Designing a minibinder against a bacterial YbaK domain protein

The target is a bacterial YbaK/aminoacyl-tRNA synthetase-associated domain-containing protein.

Target sequence: MILERIRELLTTHELPFCELHHPPTRTSRDSARERGEPLEIGGKALLIKVDDRFALFVLSAARRLDSKALRRSVGARKSRFATPEELAALTGGLVPGSVPPFGEPILPFPLIADASVLANARIAFNAGSLTDSIVLATADWAKVARPRVLEFTTTP

Starting binder sequence: MEDPDDPRFFLRLFFLLSELKRVKGKDSEEWKKIRKKIMKEIRKVKEEMSDDYEVKVSFKVTKKRFIKLRIRIRSRKSNTEHTFYGGKVPPR

Predicted starting complex, target first:
């Protein structure tokens, strides 16, 4: 479903990528371990409600979300994570940790990426499930995902 | 370092596939050189680690003169499988 749509998107644009099937991963560290990849190239996509709208925010798994910086960067007064129930309802059944870093037309949200994602040469992410990851060049991901790039993270 | 579970092995394959993406026009000799490097890496896995890994390689020809390389490496001991997509070559 989501994985197949992303695969088609990348293939249609003739982009090289690796698709990895692995045991379920629930944390960024589990994902890095199962992928055999550094933690920092993990692209963590979070569905966040900013004032009255939802958007996807992507950051390096080695960084921490800075909620104040996030609100400042998008000009929002309030922000909070989507609940698991909201996420499932708005995405057709995705669970936390399975959200890929793609907005429209893959997921119906604006896509915002932290600069930490662009600092890495590659990005790795769960692609609509906890058992399937994709890894590709960050520049190639940015070409097709077309994120707005802002700064909304800090080091742990 | 030559172990498919070693992150540097998969990174090397990824870079070789990225080189294939950069091959332009009718430069079939550059494609053949990069393909040879890819097959050398795959042969190492098949010959040195065949008890632990299953490797499948396929080429698909598209109407737009592209050959799409697909490399599937499955661990016999774990529930992991890597599928590498990429590469294109002039039809002639």
């Amino acid at each position: 479903m989501i994985l197949e749509r992303i695969r088609e998107l990348l293939t249609t644009h003739e982009l090289p990528f690796c698709e990895l099937h692995h045991p379920p991963t629930r944390t960024s560290r589990d994902s890095a371990r199962e992928r055999g990849e550094p933690l920092e190239i993990g692209g963590k996509a979070l569905l966040i409600k900013v004032d009255d709208r939802f958007a996807l925010f992507v950051l390096s798994a080695a960084r921490r979300l800075d909620s104040k910086a996030l609100r400042r960067s998008v000009g929002a007064r309030k922000s909070r994570f989507a609940t698991p129930e909201e996420l499932a309802a708005l995405t057709g059944g995705l669970v936390p940790g399975s959200v890929p870093p793609f907005g429209e037309p893959i997921l119906p949200f604006p896509l915002i990426a932290d600069a930490s994602v662009l600092a890495n040469a590659r990005i790795a992410f769960n692609a609509g499930s906890l058992t399937d990851s994709i890894v590709l060049a960050t520049a190639d991901w940015a070409k097709v995902a077309r994120p707005r790039v802002l700064e909304f993270t800090t080091t742990p | 370092m030559e172990d498919p579970d070693d992150p540097r092995f998969f990174l090397r394959l990824f870079f070789l596939l990225s080189e294939l993406k950069r091959v332009k026009g009718k430069d079939s000799e550059e494609w053949k050189k990069i393909r040879k490097k890819i097959m050398k890496e795959i042969r190492k896995v098949k010959e040195e680690m065949s008890d632990d890994y299953e490797v499948k390689v396929s080429f698909k020809v598209t109407k737009k003169r592209f050959i799409k390389l697909r490399i599937r490496i499955r661990s016999r001991k774990s529930n992991t499988e890597h599928t590498f997509y990429g590469g294109k070559v002039p039809p002639r």

All structures and binding effects described here are predicted by computation, not measured in a laboratory.

1. The starting design is our first reference, the design to beat. Is a candidate with Thr83Phe and Phe84Leu predicted to bind about as well? No, it does far worse and is dropped. In the reference, both positions lie on the binder's third strand: Thr83 makes a backbone hydrogen bond with target Glu19, and Phe84 rests against target Cys18. The candidate has no reliable pose. Losing a strand-friendly threonine or shrinking the aromatic side chain could unsettle the pairing of binder and target strands, but neither edit can be blamed individually.

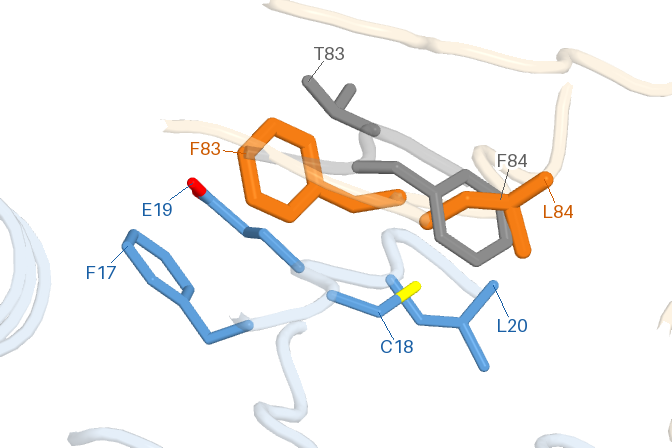
Thr83Phe and Phe84Leu are laid onto the reference pose near target Phe17, Cys18, Glu19 and Leu20, with old side chains gray, new ones orange and target residues blue. In every panel, a dashed line is a polar contact in that particular model; only those that persist from model to model count as bonds in the text.

2. How does Arg43Glu stack up against the reference in predicted binding? It falls behind and is not kept. Arg43, in the binder's second helix, has no consistent contact with the target, yet with glutamate there the complex cannot be placed with confidence. Reversing the charge might disturb the binder's own fold, but the contacts offer no explanation.

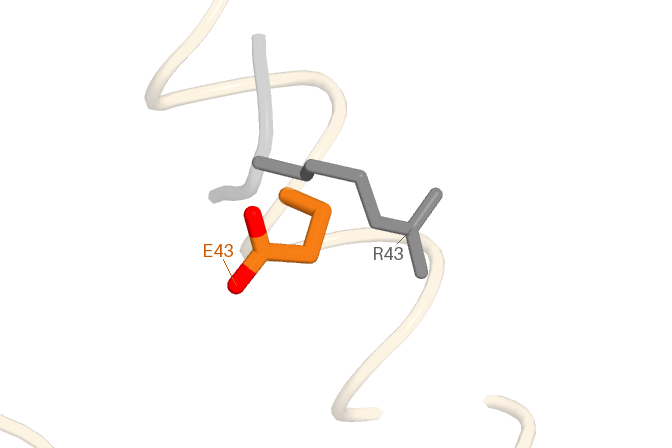
Arg43Glu is shown with no target residue near enough to draw.

3. Is Glu81Arg expected to harm binding? No, it is about neutral, and the reference stands. Position 81, on the third strand, hydrogen-bonds to target His21 backbone to backbone. Arginine preserves that bond and also leans against His21. Since the bond uses main-chain atoms, the side chain's charge probably matters little.

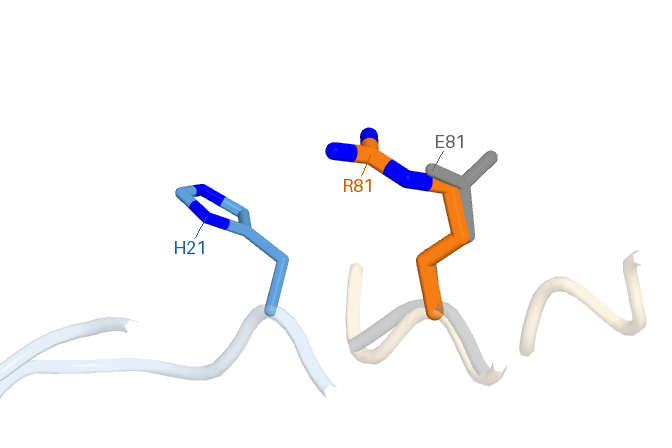
Glu81Arg is shown beside target His21.

4. True or false: Gly87Phe leaves predicted binding about where it was? False; it improves, and this candidate becomes the reference. Glycine at this third-strand position makes no lasting contact, whereas phenylalanine lies against target Thr11, in a helix, and Glu14, Leu15 and Pro16 in the following loop. Binder Phe14 also gains contact with target Phe17, and binder Lys21 with target Glu14. Salt bridges from binder Lys21 to target Asp140 and from binder Lys88 to target Glu14 disappear, so covering this patch with a broad nonpolar ring seems worth more than those charge pairs.

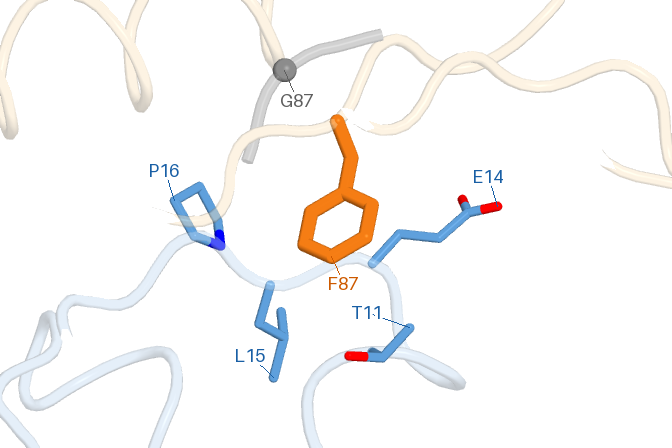
Gly87Phe is shown with target Thr11, Glu14, Leu15 and Pro16.

5. Where does Thr83Leu stand against the new reference? Far behind in predicted binding, so threonine stays. The reference has the backbone bond from position 83 to target Glu19, while the candidate yields no trustworthy pose. Threonine branches at the carbon next to the backbone, which favors an extended strand. Leucine branches farther out and lacks the hydroxyl, so it may support this strand less well.

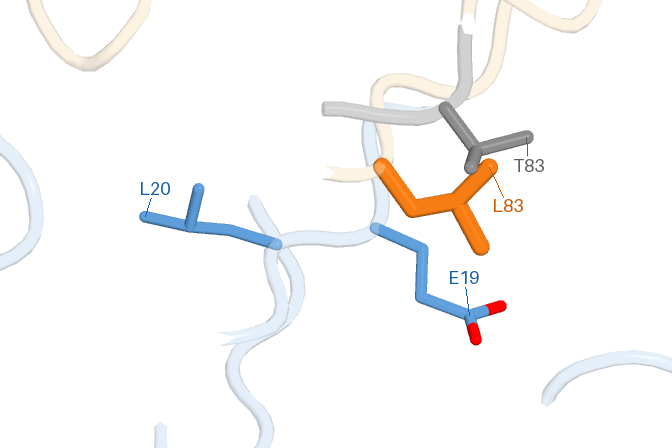
Thr83Leu is laid onto the reference pose near target Glu19 and Leu20.

6. Is Phe66Val detrimental to predicted binding? No, it brings a large gain and joins Phe87 in the reference. Both side chains at this position, on the binder's second strand, touch target Glu14, and the only change elsewhere is that binder Phe14 loses contact with target Phe17. The contacts therefore do not account for the gain. Valine may suit the strand better, or leave more room for Phe87, which touches the same glutamate.

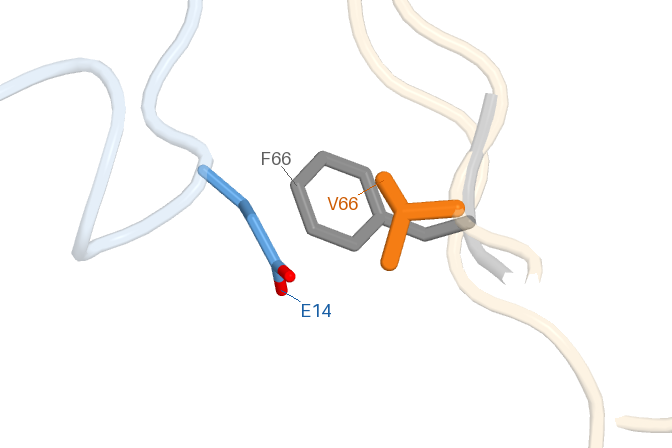
Phe66Val is shown beside target Glu14.

7. With Val66 in place, is Thr83Leu predicted to bind on a par with the reference? No, it is again far worse and is discarded. Threonine maintains its backbone bond to target Glu19, while the leucine candidate has no dependable pose. The gain at position 66 evidently does not make up for this edit.

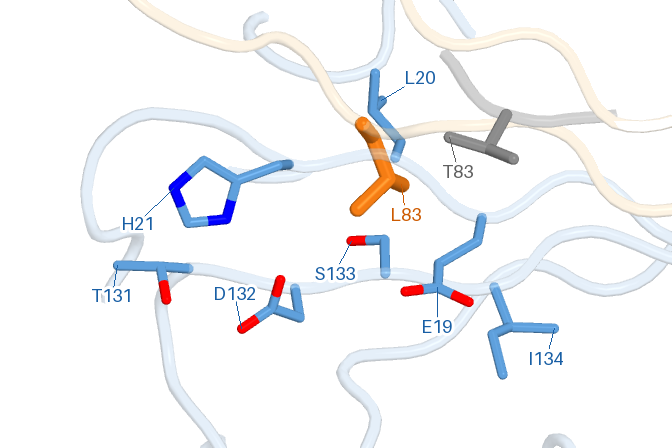
Thr83Leu is laid onto the reference pose near target Glu19, Leu20, His21 and the stretch from Thr131 to Ile134.

8. How does Phe87Met compare with the reference? Its predicted binding is far poorer, and Phe87 remains. Methionine still reaches target Thr11 but gives up Glu14, Leu15 and Pro16. Binder Val66 loses target Glu14 as well, and binder Lys21 loses its hydrogen bond to that residue's backbone. New contacts, from binder Phe14 to target Phe17 and Cys18 and from binder Leu17 to target Pro16, do not compensate. Being nonpolar is apparently not enough here: a flat, rigid ring seems to cover the loop in a way that a flexible chain does not.

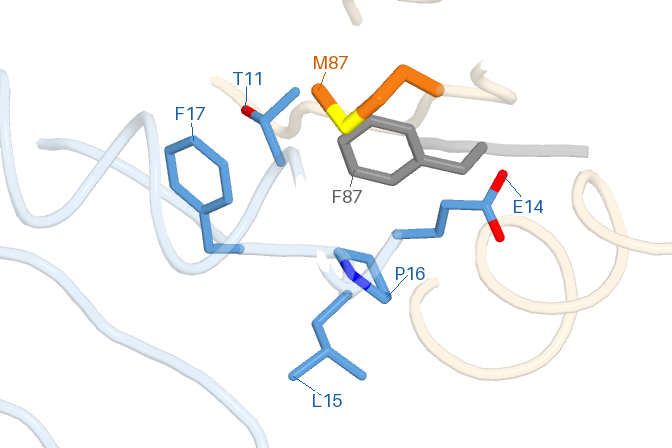
Phe87Met is shown with target Thr11, Glu14, Leu15, Pro16 and Phe17.

9. Do Pro7Lys and Lys21Arg together hurt predicted binding? No, they help, and both enter the reference. They sit in the binder's first helix. Pro7 only grazes target Gly36, while lysine settles against it. Arg21 does what Lys21 did, hydrogen-bonding to the backbone of target Glu14 and touching Glu14 and Pro16. Either the fuller contact at position 7 or arginine's broader charged group could contribute, but the pair cannot be separated.

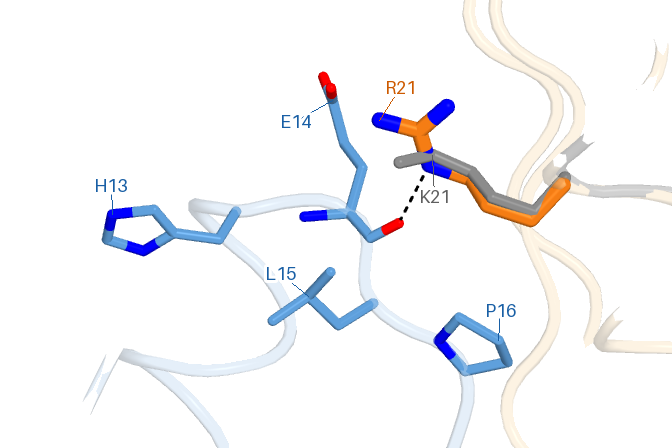
Lys21Arg is shown with target His13, Glu14, Leu15 and Pro16.

10. True or false: Val89Arg and the reference are predicted to bind about equally? False; the candidate is far worse and is set aside. Val89, in a loop after the third strand, nestles against target Glu14, and arginine replaces that contact with a salt bridge. Binder Lys68 gains contact with target Thr11, while binder Thr80, at the strand's other end, loses target His22. An exposed salt bridge competes with water and may be a poor trade for compact nonpolar packing.

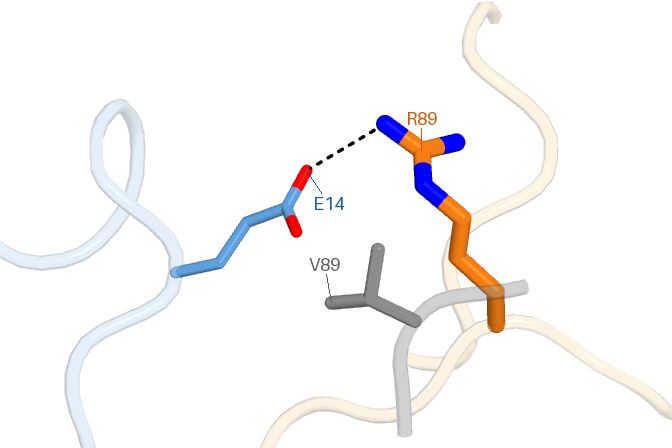
Val89Arg is shown beside target Glu14.

11. How does Thr80Asn combined with Thr83Leu measure up? It trails the reference in predicted binding, and neither edit is kept. On the third strand, Asn80 retains threonine's contact with target His22 and adds a hydrogen bond to target Glu34. Leu83 keeps the backbone bond to target Glu19 this time, and binder Tyr85 gains packing and a hydrogen bond with that glutamate. The added contacts do not explain the decline. Leu83 is the natural suspect given its earlier showing, though Asn80's own effect is unknown.

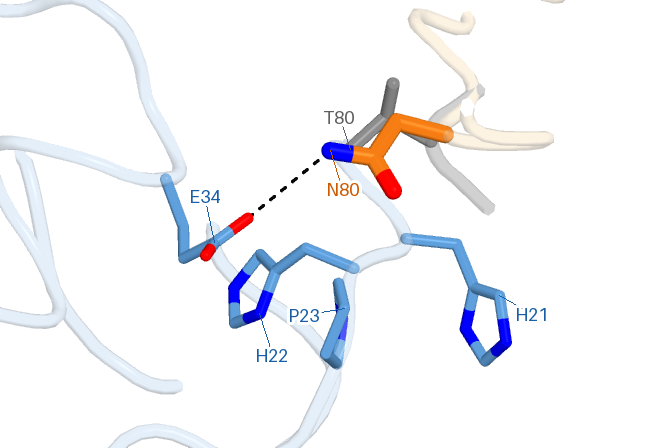
Thr80Asn is shown with target His21, His22, Pro23 and Glu34.

12. Is Leu17Met expected to weaken binding? No, it makes little difference, and leucine stays. Either side chain, in the binder's first helix, just brushes target Pro16. Binder Ser18 moves against Pro16, and binder Arg21 trades its contacts with target Glu14 for a salt bridge with target Asp140. A similar side chain at such a marginal position plausibly has little to gain or lose.

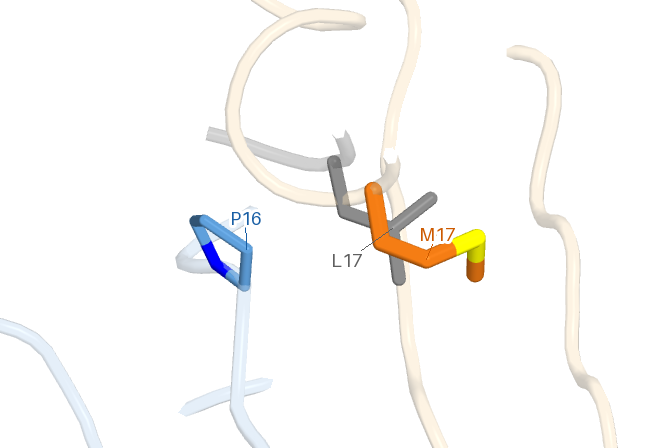
Leu17Met is shown beside target Pro16.

13. Is Ser18His predicted to bind about as well as the reference? Yes, about equally, so it is not adopted. Serine, also in the first helix, scarcely reaches target Pro16. Histidine packs against target Pro16 and Ala137 and hydrogen-bonds to Asp140. Binder Phe14 additionally meets target Val135, and binder Arg21 forms a salt bridge with target Glu14. The cost of pulling polar groups out of water may cancel the benefit of these contacts.

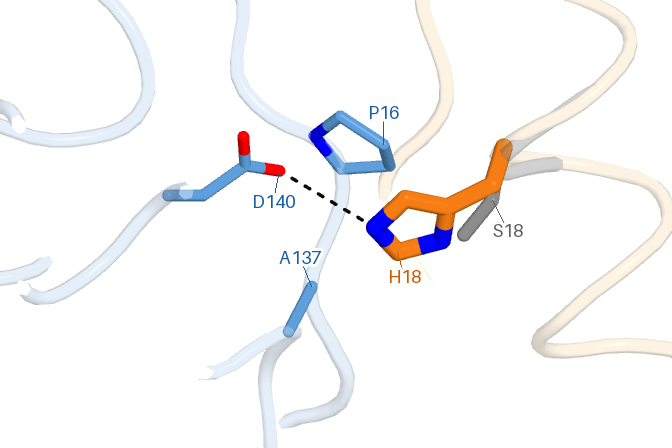
Ser18His is shown with target Pro16, Ala137 and Asp140.

14. Where does His82Thr paired with Thr83Leu land relative to the reference? Behind it in predicted binding, and both edits are dropped. His82, on the third strand, rests on target Cys18 and Leu20, while the shorter threonine only skims Glu19 and Leu20. Leu83 keeps the backbone bond to target Glu19 and also packs against it. Binder Tyr85 gains packing and a hydrogen bond there, and binder Lys68 touches target Thr11. The loss could come from thinner packing at 82, from leucine at 83, or from both.

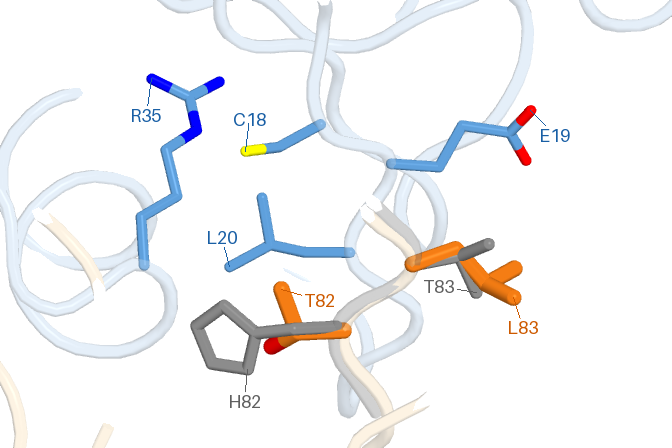
His82Thr and Thr83Leu are shown with target Cys18, Glu19, Leu20 and Arg35.

15. Is Glu81Asp deleterious to predicted binding? No, it is roughly neutral, and the reference is unchanged. The shorter aspartate makes the same third-strand backbone bond to target His21. As with arginine earlier, the main chain appears to do the work.

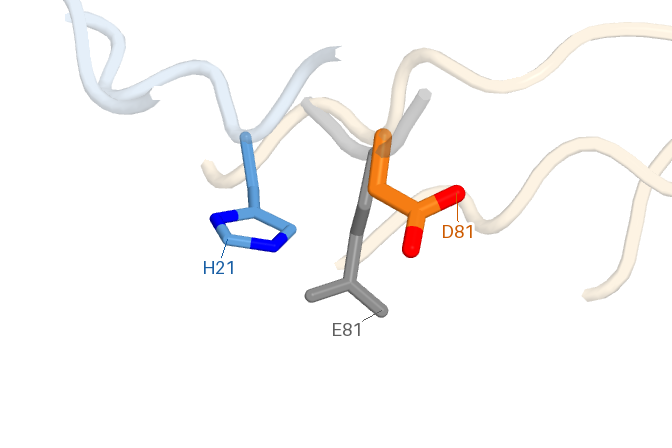
Glu81Asp is shown beside target His21.

The best design carries Gly87Phe, Phe66Val, Pro7Lys and Lys21Arg. It is predicted to bind far better than the starting design, with a confidently modelled interface.

Final binder sequence: MEDPDDKRFFLRLFFLLSELRRVKGKDSEEWKKIRKKIMKEIRKVKEEMSDDYEVKVSFKVTKKRVIKLRIRIRSRKSNTEHTFYGFKVPPR

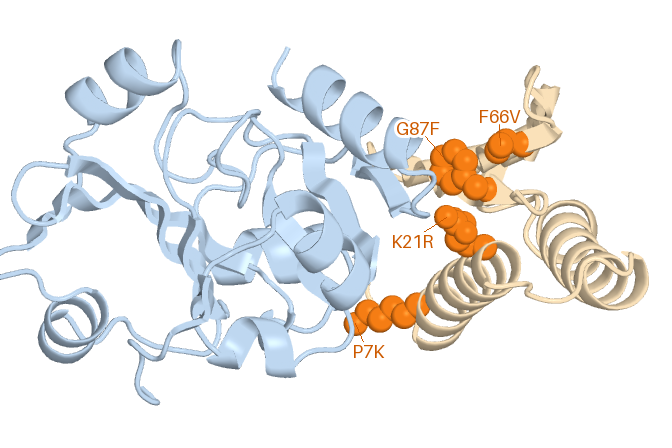
The final complex is shown with the target pale blue, the binder pale orange and the side chains that differ from the start as orange spheres.

The predictions favor a binder that pairs a strand with the target's, through backbone bonds from binder positions 81, 83 and 85 to target His21, Glu19 and Phe17. Position 81 accepts either charge, but 83 favors threonine: every candidate with leucine or phenylalanine there fares worse. Alongside, binder Thr80 meets target His22, binder His82 and Phe84 cover target Cys18, and binder Tyr85 packs against and hydrogen-bonds to target Arg7.

At the target patch formed by Thr11 and Glu14 to Pro16, the predictions favor an aromatic ring at binder position 87 and compact valines at 66 and 89. In the first helix, binder Leu11 and Phe14 supply nonpolar contact with target Arg122, and Phe14 also with Leu136, while Lys7 and Arg21 are favored as a pair. They argue against methionine at 87, arginine at 89 and glutamate at 43, and against assuming that an extra salt bridge or hydrogen bond will improve a design.